Student: What surface of the target does this binder cover? The target is a DUF1488 domain-containing protein from Rhizobium, and the binder is a 67-residue minibinder.

Target sequence: MEELHLTWREDIDALQFAAGNGGHCFVHRLALRTLLGFRPSPDECLAFARLNAAALLSAARQRIEAGEAPAKRNFHLDSRQIRRSLS

Starting binder: MYAATAQRIDRLYSRVNYSDDIEELERVIQELERIERETKYEDLREHAQEVRAIAEFPLRELEAAAQ

A model of the two together, with the target as the first chain:
Amino acid sequence: MEELHLTWREDIDALQFAAGNGGHCFVHRLALRTLLGFRPSPDECLAFARLNAAALLSAARQRIEAGEAPAKRNFHLDSRQIRRSLS
Amino acid sequence: MYAATAQRIDRLYSRVNYSDDIEELERVIQELERIERETKYEDLREHAQEVRAIAEFPLRELEAAAQ
């Protein structure tokens, strides 16, 4: 039942969601451009994230578990990290 | 060369994730800009653009905190 709570951060041109490390995870519009093959609007980024929420959460968890996202620190995902989690 | 450039972008991305150093982030951004201009591979240029955008956010935060 839990939904991924997504915010669009206009100042950094990125999606933001709470991650399991106590910080926030960000996905820049350009990472989604690489995945999609076109430059998505903010609304298209949000739509992608809603459809692929499980993949985004999995990619974030993998970074946290690998020790690449310290407690309470914000971090990003790049297109390759997200692509690995998409099926 | 494709493989060498891909590996360089990966190393720069790794440094962005662990850096609290304004000068290091500036060097990373400069190197990514160079890769973007010089690579003939569109997918590597796009990935370098991603990593540069990712690096610019923590750089701005560190600069604001130093004010």

Tutor: It covers a patch of helices, strands and loops that mixes charged, polar and nonpolar side chains, mainly using its own helices 1 and 3. The structures and binding effects we discuss all come from computation, with nothing measured at the bench.

Student: Each mutant is built on the best design so far, the incumbent, and compared with it. What does the substitution E50P do?

Tutor: Predicted binding is far weaker. The binder's E50, in helix 3, lies against the target's L30, A31 and S79 and hydrogen-bonds to T34 and S79. With proline, no reliable complex emerges. Proline cannot make those bonds and may also distort the helix.

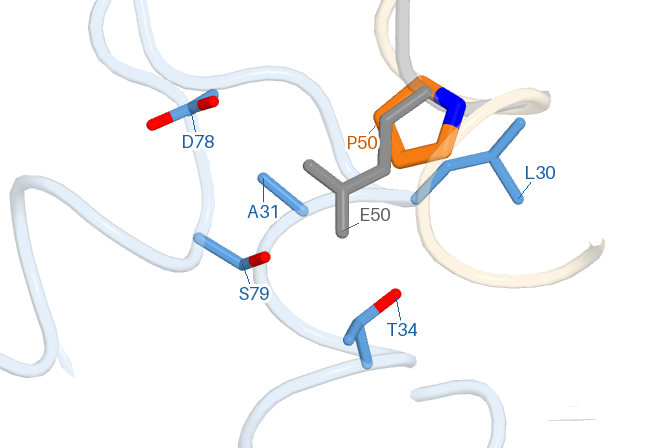
E50P laid onto the incumbent's pose, with the old side chain gray, the new one orange and target L30, A31, T34, D78 and S79 blue. Dashes in these pictures mark polar contacts in a single prediction; a bond that most other predictions lack is treated as absent in the text.

Student: What about Y13F+E46W?

Tutor: It ranks higher and becomes the incumbent. In helix 1, position 13 gives up hydrogen bonds to the target's R63, Q81 and backbone, and instead packs against H76, L77 and D78. In helix 3, tryptophan extends position 46's contact from target R33 to T34 and G37. Broader packing probably helps, though neither substitution is tested alone.

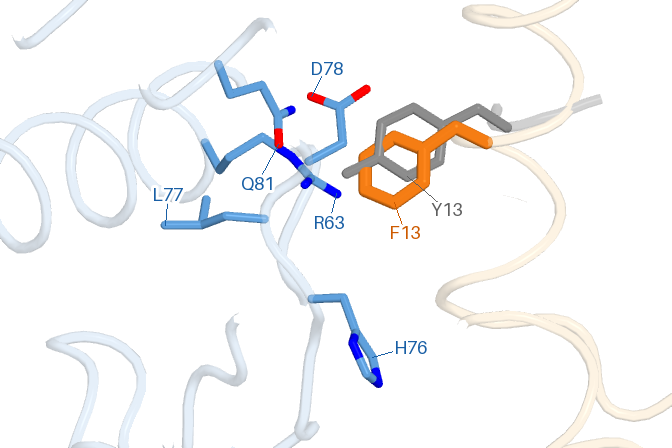
Y13F beside target R63, H76, L77, D78 and Q81.

Student: And A6G+E50L+I54R?

Tutor: The calculation strongly disfavors it and cannot place the binder with confidence. A6 only grazes target R80, but leucine forfeits E50's hydrogen bonds, and arginine puts a charge where I54 rests on target H28 and H76. Either could be costly.

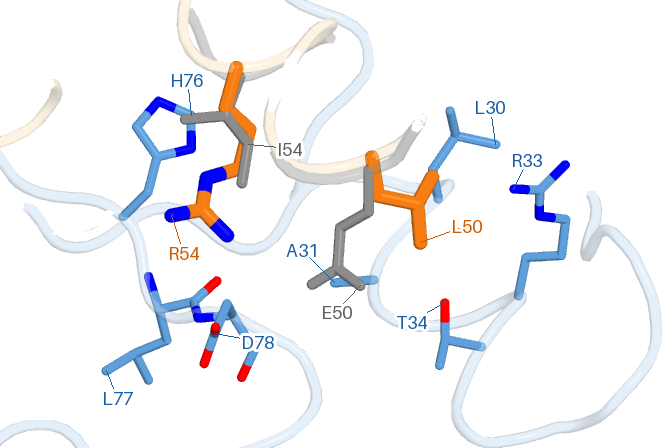
E50L and I54R overlaid on the incumbent's pose, near target L30, T34, H76 and D78.

Student: How does A6E+D43E+H47Y fare?

Tutor: Predicted affinity is higher, so all three carry forward. The binder's E6 forms a salt bridge with target R80. E43, in helix 3, reaches target R80 and R83, whereas the shorter aspartate has no lasting contact. Y47 keeps histidine's hydrogen bond to target D78 and its packing against R80, and adds packing against D78. Acids plausibly suit these arginines, but the credit cannot be divided.

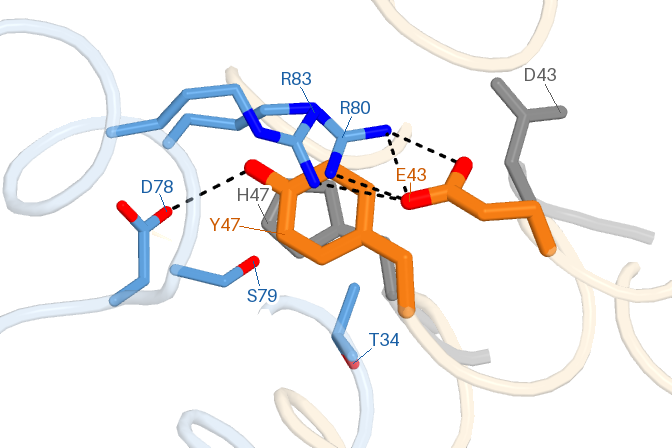
H47Y and D43E with target T34, D78, S79, R80 and R83.

Student: What happens with F13K+E50Y+I54H+F57M?

Tutor: It ranks far lower, with no dependable binding geometry. Besides replacing E50, it alters the binder's nonpolar contacts: F13 against target H76, L77 and D78, I54 against target H76, and F57 against target I12. No single cause can be picked out.

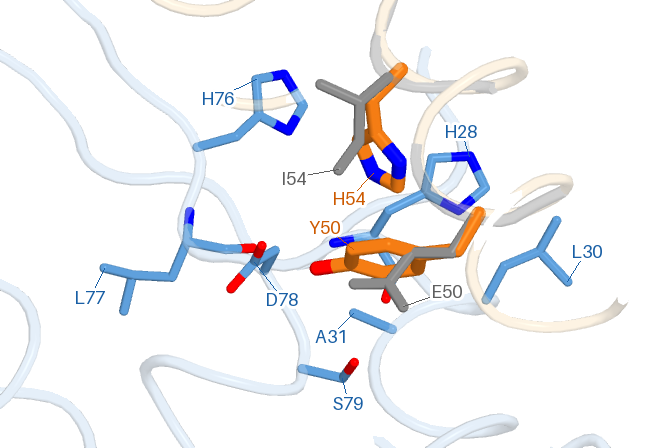
E50Y and I54H superimposed on the incumbent's pose, near target H28, L30, H76 and S79.

Student: And L44D+W46Q?

Tutor: Predicted binding is weaker. Position 44 loses a marginal contact with target R80. Glutamine at 46 still meets target R33, adding a backbone hydrogen bond, but misses G37. The binder's E43 also loses its salt bridges, so both packing and charge pairing may suffer.

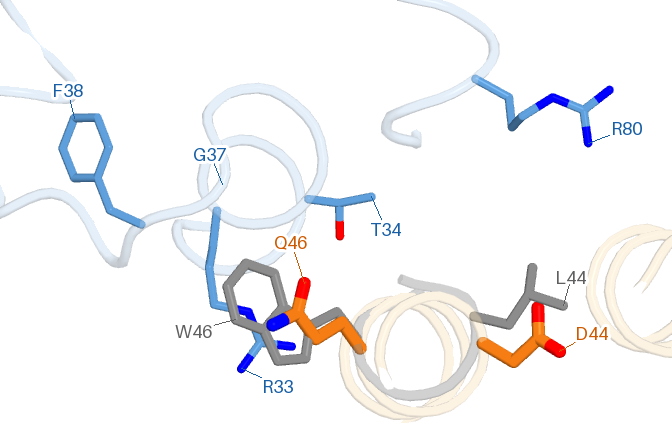
W46Q and L44D with target R33, T34, G37, F38 and R80.

Student: What does Y18I+I54L give?

Tutor: A lower predicted affinity. The binder's Y18, in helix 1, leans on target E68 and hydrogen-bonds to its backbone, while isoleucine finds no steady partner. Leucine at 54 keeps target H76 and adds H28. The lost tyrosine contacts may be responsible, though leucine could also fit less well.

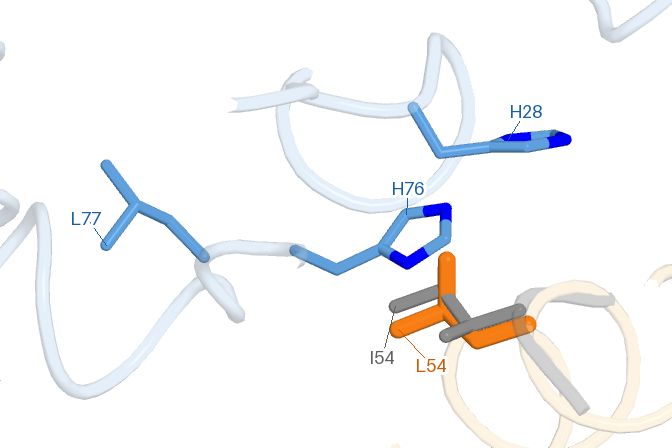
I54L beside target H28, H76 and L77.

Student: How about Y2S+F13Q+E50W+F57L?

Tutor: This mutant is heavily disfavored, and its placement is uncertain. The binder's Y2 only brushes target R80, but F13 and F57 supply aromatic packing that is now removed. Tryptophan is also probably too bulky for E50's site beside target L30, A31 and S79.

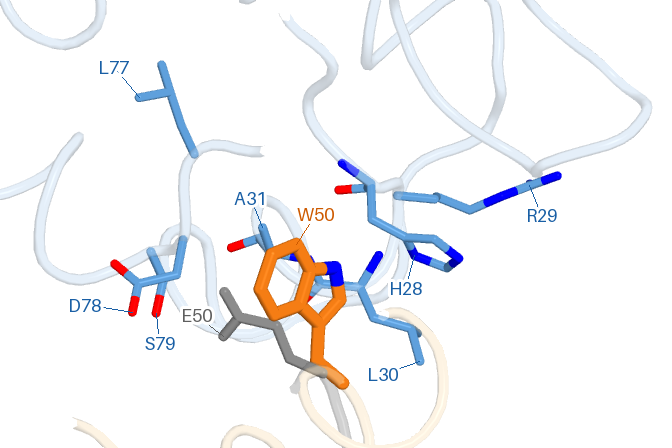
E50W laid onto the incumbent's pose, among target H28, L30, A31, D78 and S79.

Student: What does D20E do?

Tutor: The ranking is essentially unchanged, and the incumbent stays. This binder loop position only skims target R73 with either acid, so the extra length brings no evident benefit.

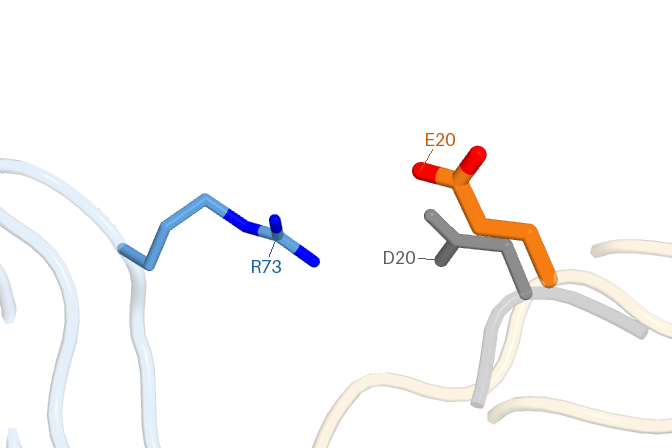
D20E near target R73.

Student: And E50D?

Tutor: Predicted affinity is much lower, and no trustworthy complex results. Aspartate keeps the charge but is one carbon shorter. That suggests the carboxylate needs glutamate's reach to hydrogen-bond with target T34 and with the side chain and backbone of S79.

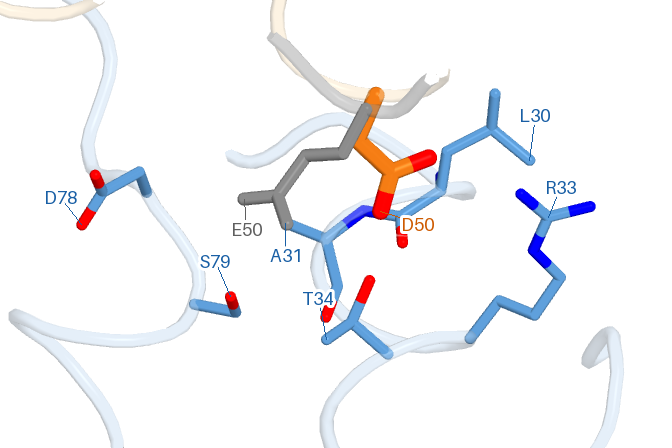
E50D overlaid on the incumbent's pose, with target L30, A31, T34, D78 and S79.

Student: What comes of F57Y?

Tutor: It ranks about level and is not kept. The ring, in helix 3, still rests on target I12 and now touches F26 too, but the added contact makes no clear difference.

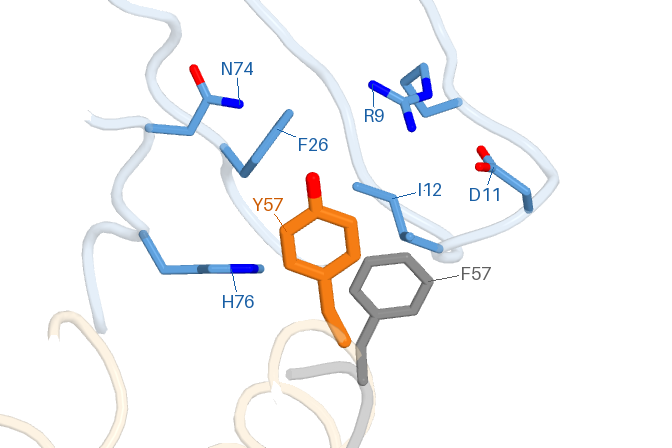
F57Y with target I12, F26, N74 and H76.

Student: How does E6A+W46E compare?

Tutor: It ranks far lower. Both positions return to their starting residues. Alanine loses the salt bridge to target R80, and glutamate holds target R33 but not G37. The binder's E43 loses its salt bridges as well. New links from binder D10 to target R80 and from binder N17 to target R73 apparently cannot compensate.

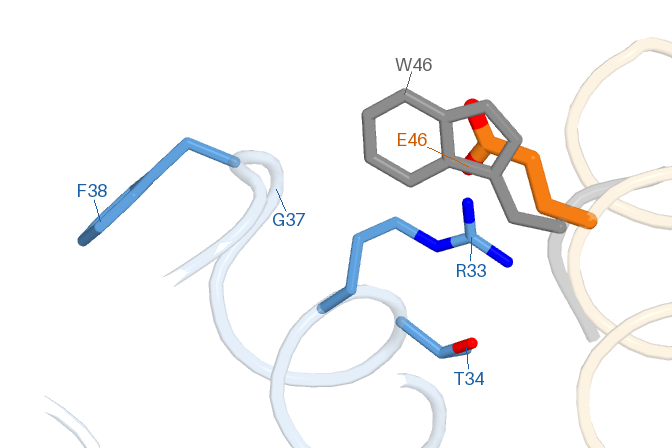
W46E beside target R33, T34, G37 and F38.

Student: What about E6Y+N17Y+W46H+E50F?

Tutor: Predicted binding is much weaker, with no reliable pose to inspect. The binder's N17 has only glancing contacts to lose, but E6's charge, W46's broad ring and E50's hydrogen-bonding group all go. Given the single substitutions at 50, that loss alone might suffice.

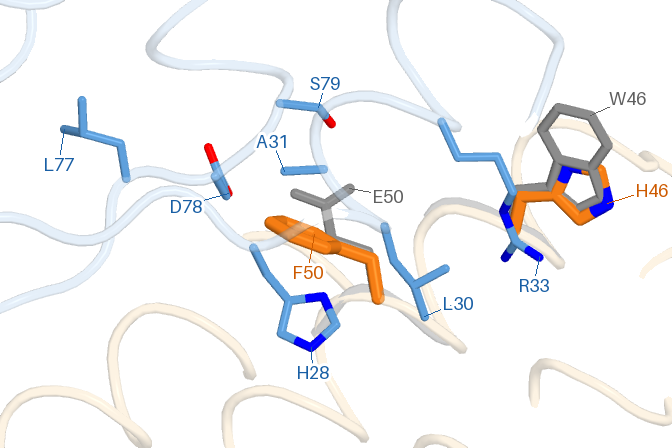
E50F and W46H superimposed on the incumbent's pose, near target L30, A31, R33 and S79.

Student: And Y47E?

Tutor: The calculation disfavors it by a wide margin. Glutamate gains a salt bridge to target R80 but surrenders tyrosine's hydrogen bond and packing with target D78, while the binder's E43 loses its own bridge to R80. The new acid may compete for that arginine and sit poorly near the acidic D78.

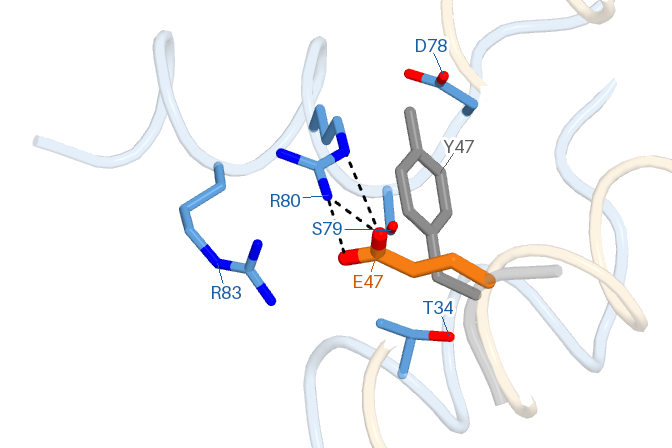
Y47E with target T34, D78, S79, R80 and R83.

Student: What happens with E6N+F13R+Y18N+F57Y?

Tutor: Predicted binding is stronger, making this the incumbent. Arginine at 13 trades phenylalanine's wider packing for a salt bridge to target D78 and a hydrogen bond to the H76 backbone, despite the like charge of target R63 nearby. Y57 extends from target I12 to F26 and H76 and hydrogen-bonds to N74. N6 hydrogen-bonds to target R80, which now pairs with binder D10. N18 loses target E68, and binder E43 loses its bridges. Pairing with D78 is an attractive explanation, but it is not isolated.

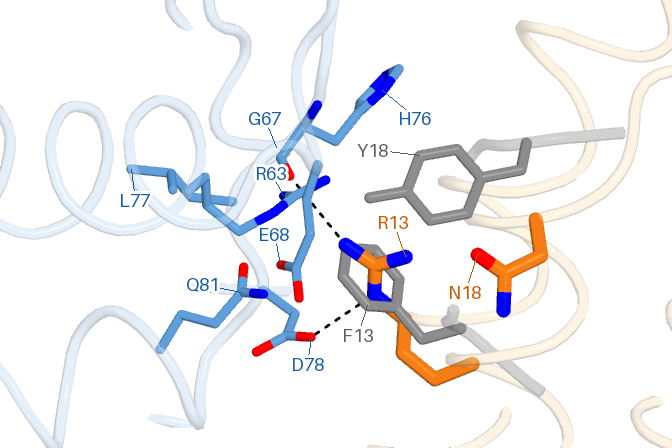
F13R and Y18N with target R63, E68, H76, D78 and Q81.

Student: What does Q49R do?

Tutor: It ranks lower. The binder's Q49, in helix 3, hydrogen-bonds to target R33, whereas arginine merely grazes L30, perhaps repelled by R33. Farther off, contacts shift around the binder's R13 and N17, which may also contribute.

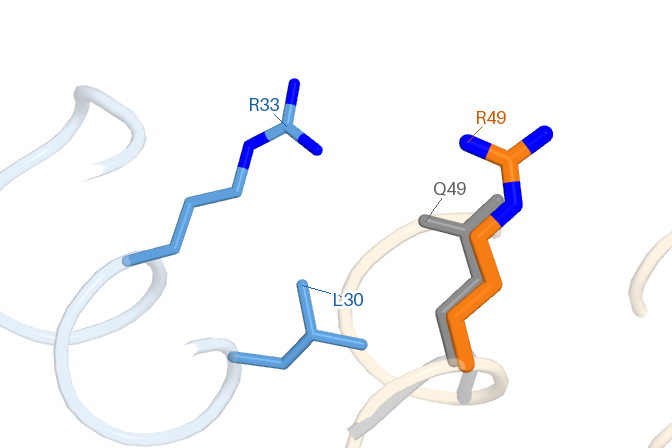
Q49R beside target L30 and R33.

Student: How about R13L+W46E+A53E?

Tutor: Predicted affinity drops sharply, and the binder has no well-defined placement even with E50 intact. Leucine cannot form a salt bridge with target D78, glutamate lacks the ring that covers target R33, G37 and F38, and a larger, charged residue at 53 may crowd target H28.

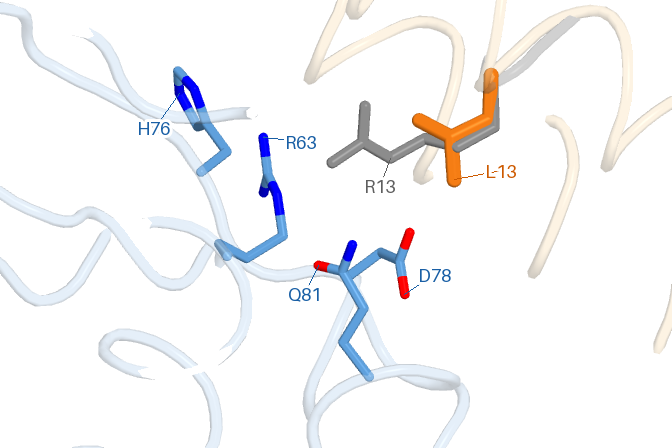
R13L laid onto the incumbent's pose, with target R63, H76, D78 and Q81.

Student: And N17A?

Tutor: Predicted binding is about the same, so the incumbent remains. This helix 1 position loses its hydrogen bond to target R63, while binder D20 gains a salt bridge to target R73. Either the bond matters little or the changes offset each other.

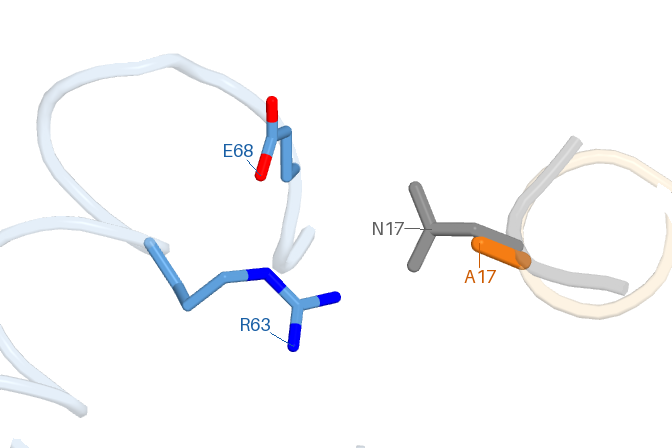
N17A near target R63 and E68.

Student: What about N17Y?

Tutor: The calculation favors it, and it is kept. In place of asparagine's hydrogen bond to target R63, tyrosine packs against that arginine and hydrogen-bonds to target D78. Binder R13 loses its backbone bond to target H76 but is no longer close to R63's like charge. Binder D20 again pairs with target R73. Since alanine brings that pairing without a gain, the ring and hydroxyl are the likelier cause.

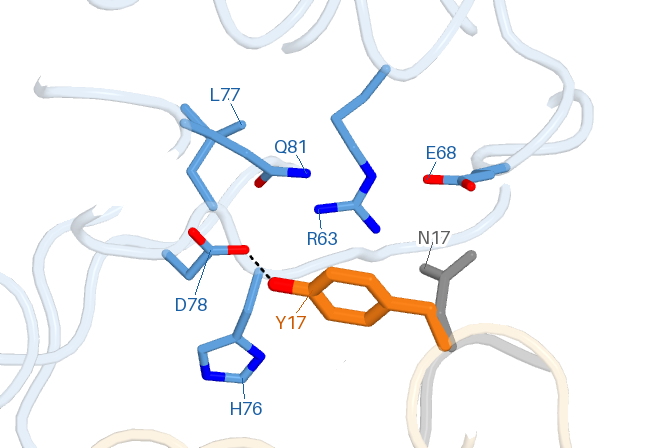
N17Y with target R63, E68, H76, L77, D78 and Q81.

Student: Which design is best overall?

Tutor: That mutant, which ranks far higher than the start. It carries A6N+Y13R+N17Y+Y18N+D43E+E46W+H47Y+F57Y, and its interface is predicted with confidence.

Final binder: MYAATNQRIDRLRSRVYNSDDIEELERVIQELERIERETKYEELRWYAQEVRAIAEYPLRELEAAAQ

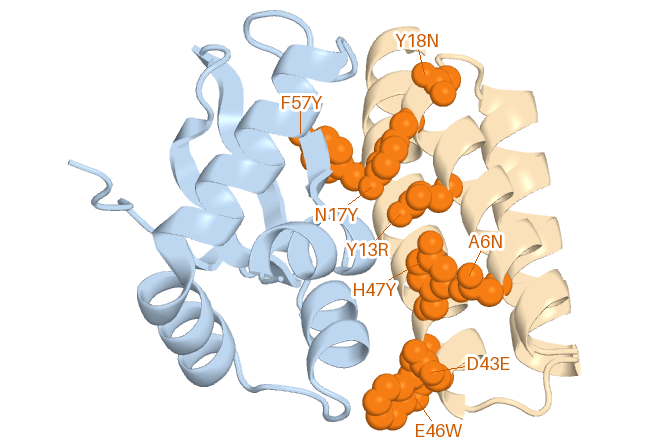
The whole final complex, with the target pale blue, the binder pale orange and side chains that differ from the start as orange spheres.

Student: So what does this target want from a binder?

Tutor: Above all, the predictions favor glutamate at binder position 50, lying against target L30 and A31 and hydrogen-bonding to T34 and S79. Around it on helix 3, they favor tryptophan at 46 over target R33, G37 and F38, tyrosine at 47 against target R80, and glutamine at 49 bonded to target R33. The best design also keeps a small alanine at 53, a nonpolar isoleucine at 54 and an aromatic ring at 57, though the evidence for those needs comes from combined substitutions.

On helix 1, they favor tyrosine at 17 spanning target R63 and D78. Less certainly, they favor arginine at 13 paired with target D78, and a polar partner for target R80 at 6. Loop position 20 accepts either acid.

The predictions argue against replacing the binder's E50, even with aspartate, and against glutamate at 47 or arginine at 49. Shrinking W46 also looks unwise, since every mutant that does so ranks lower. A new salt bridge is worth weighing against the packing and hydrogen bonds it displaces.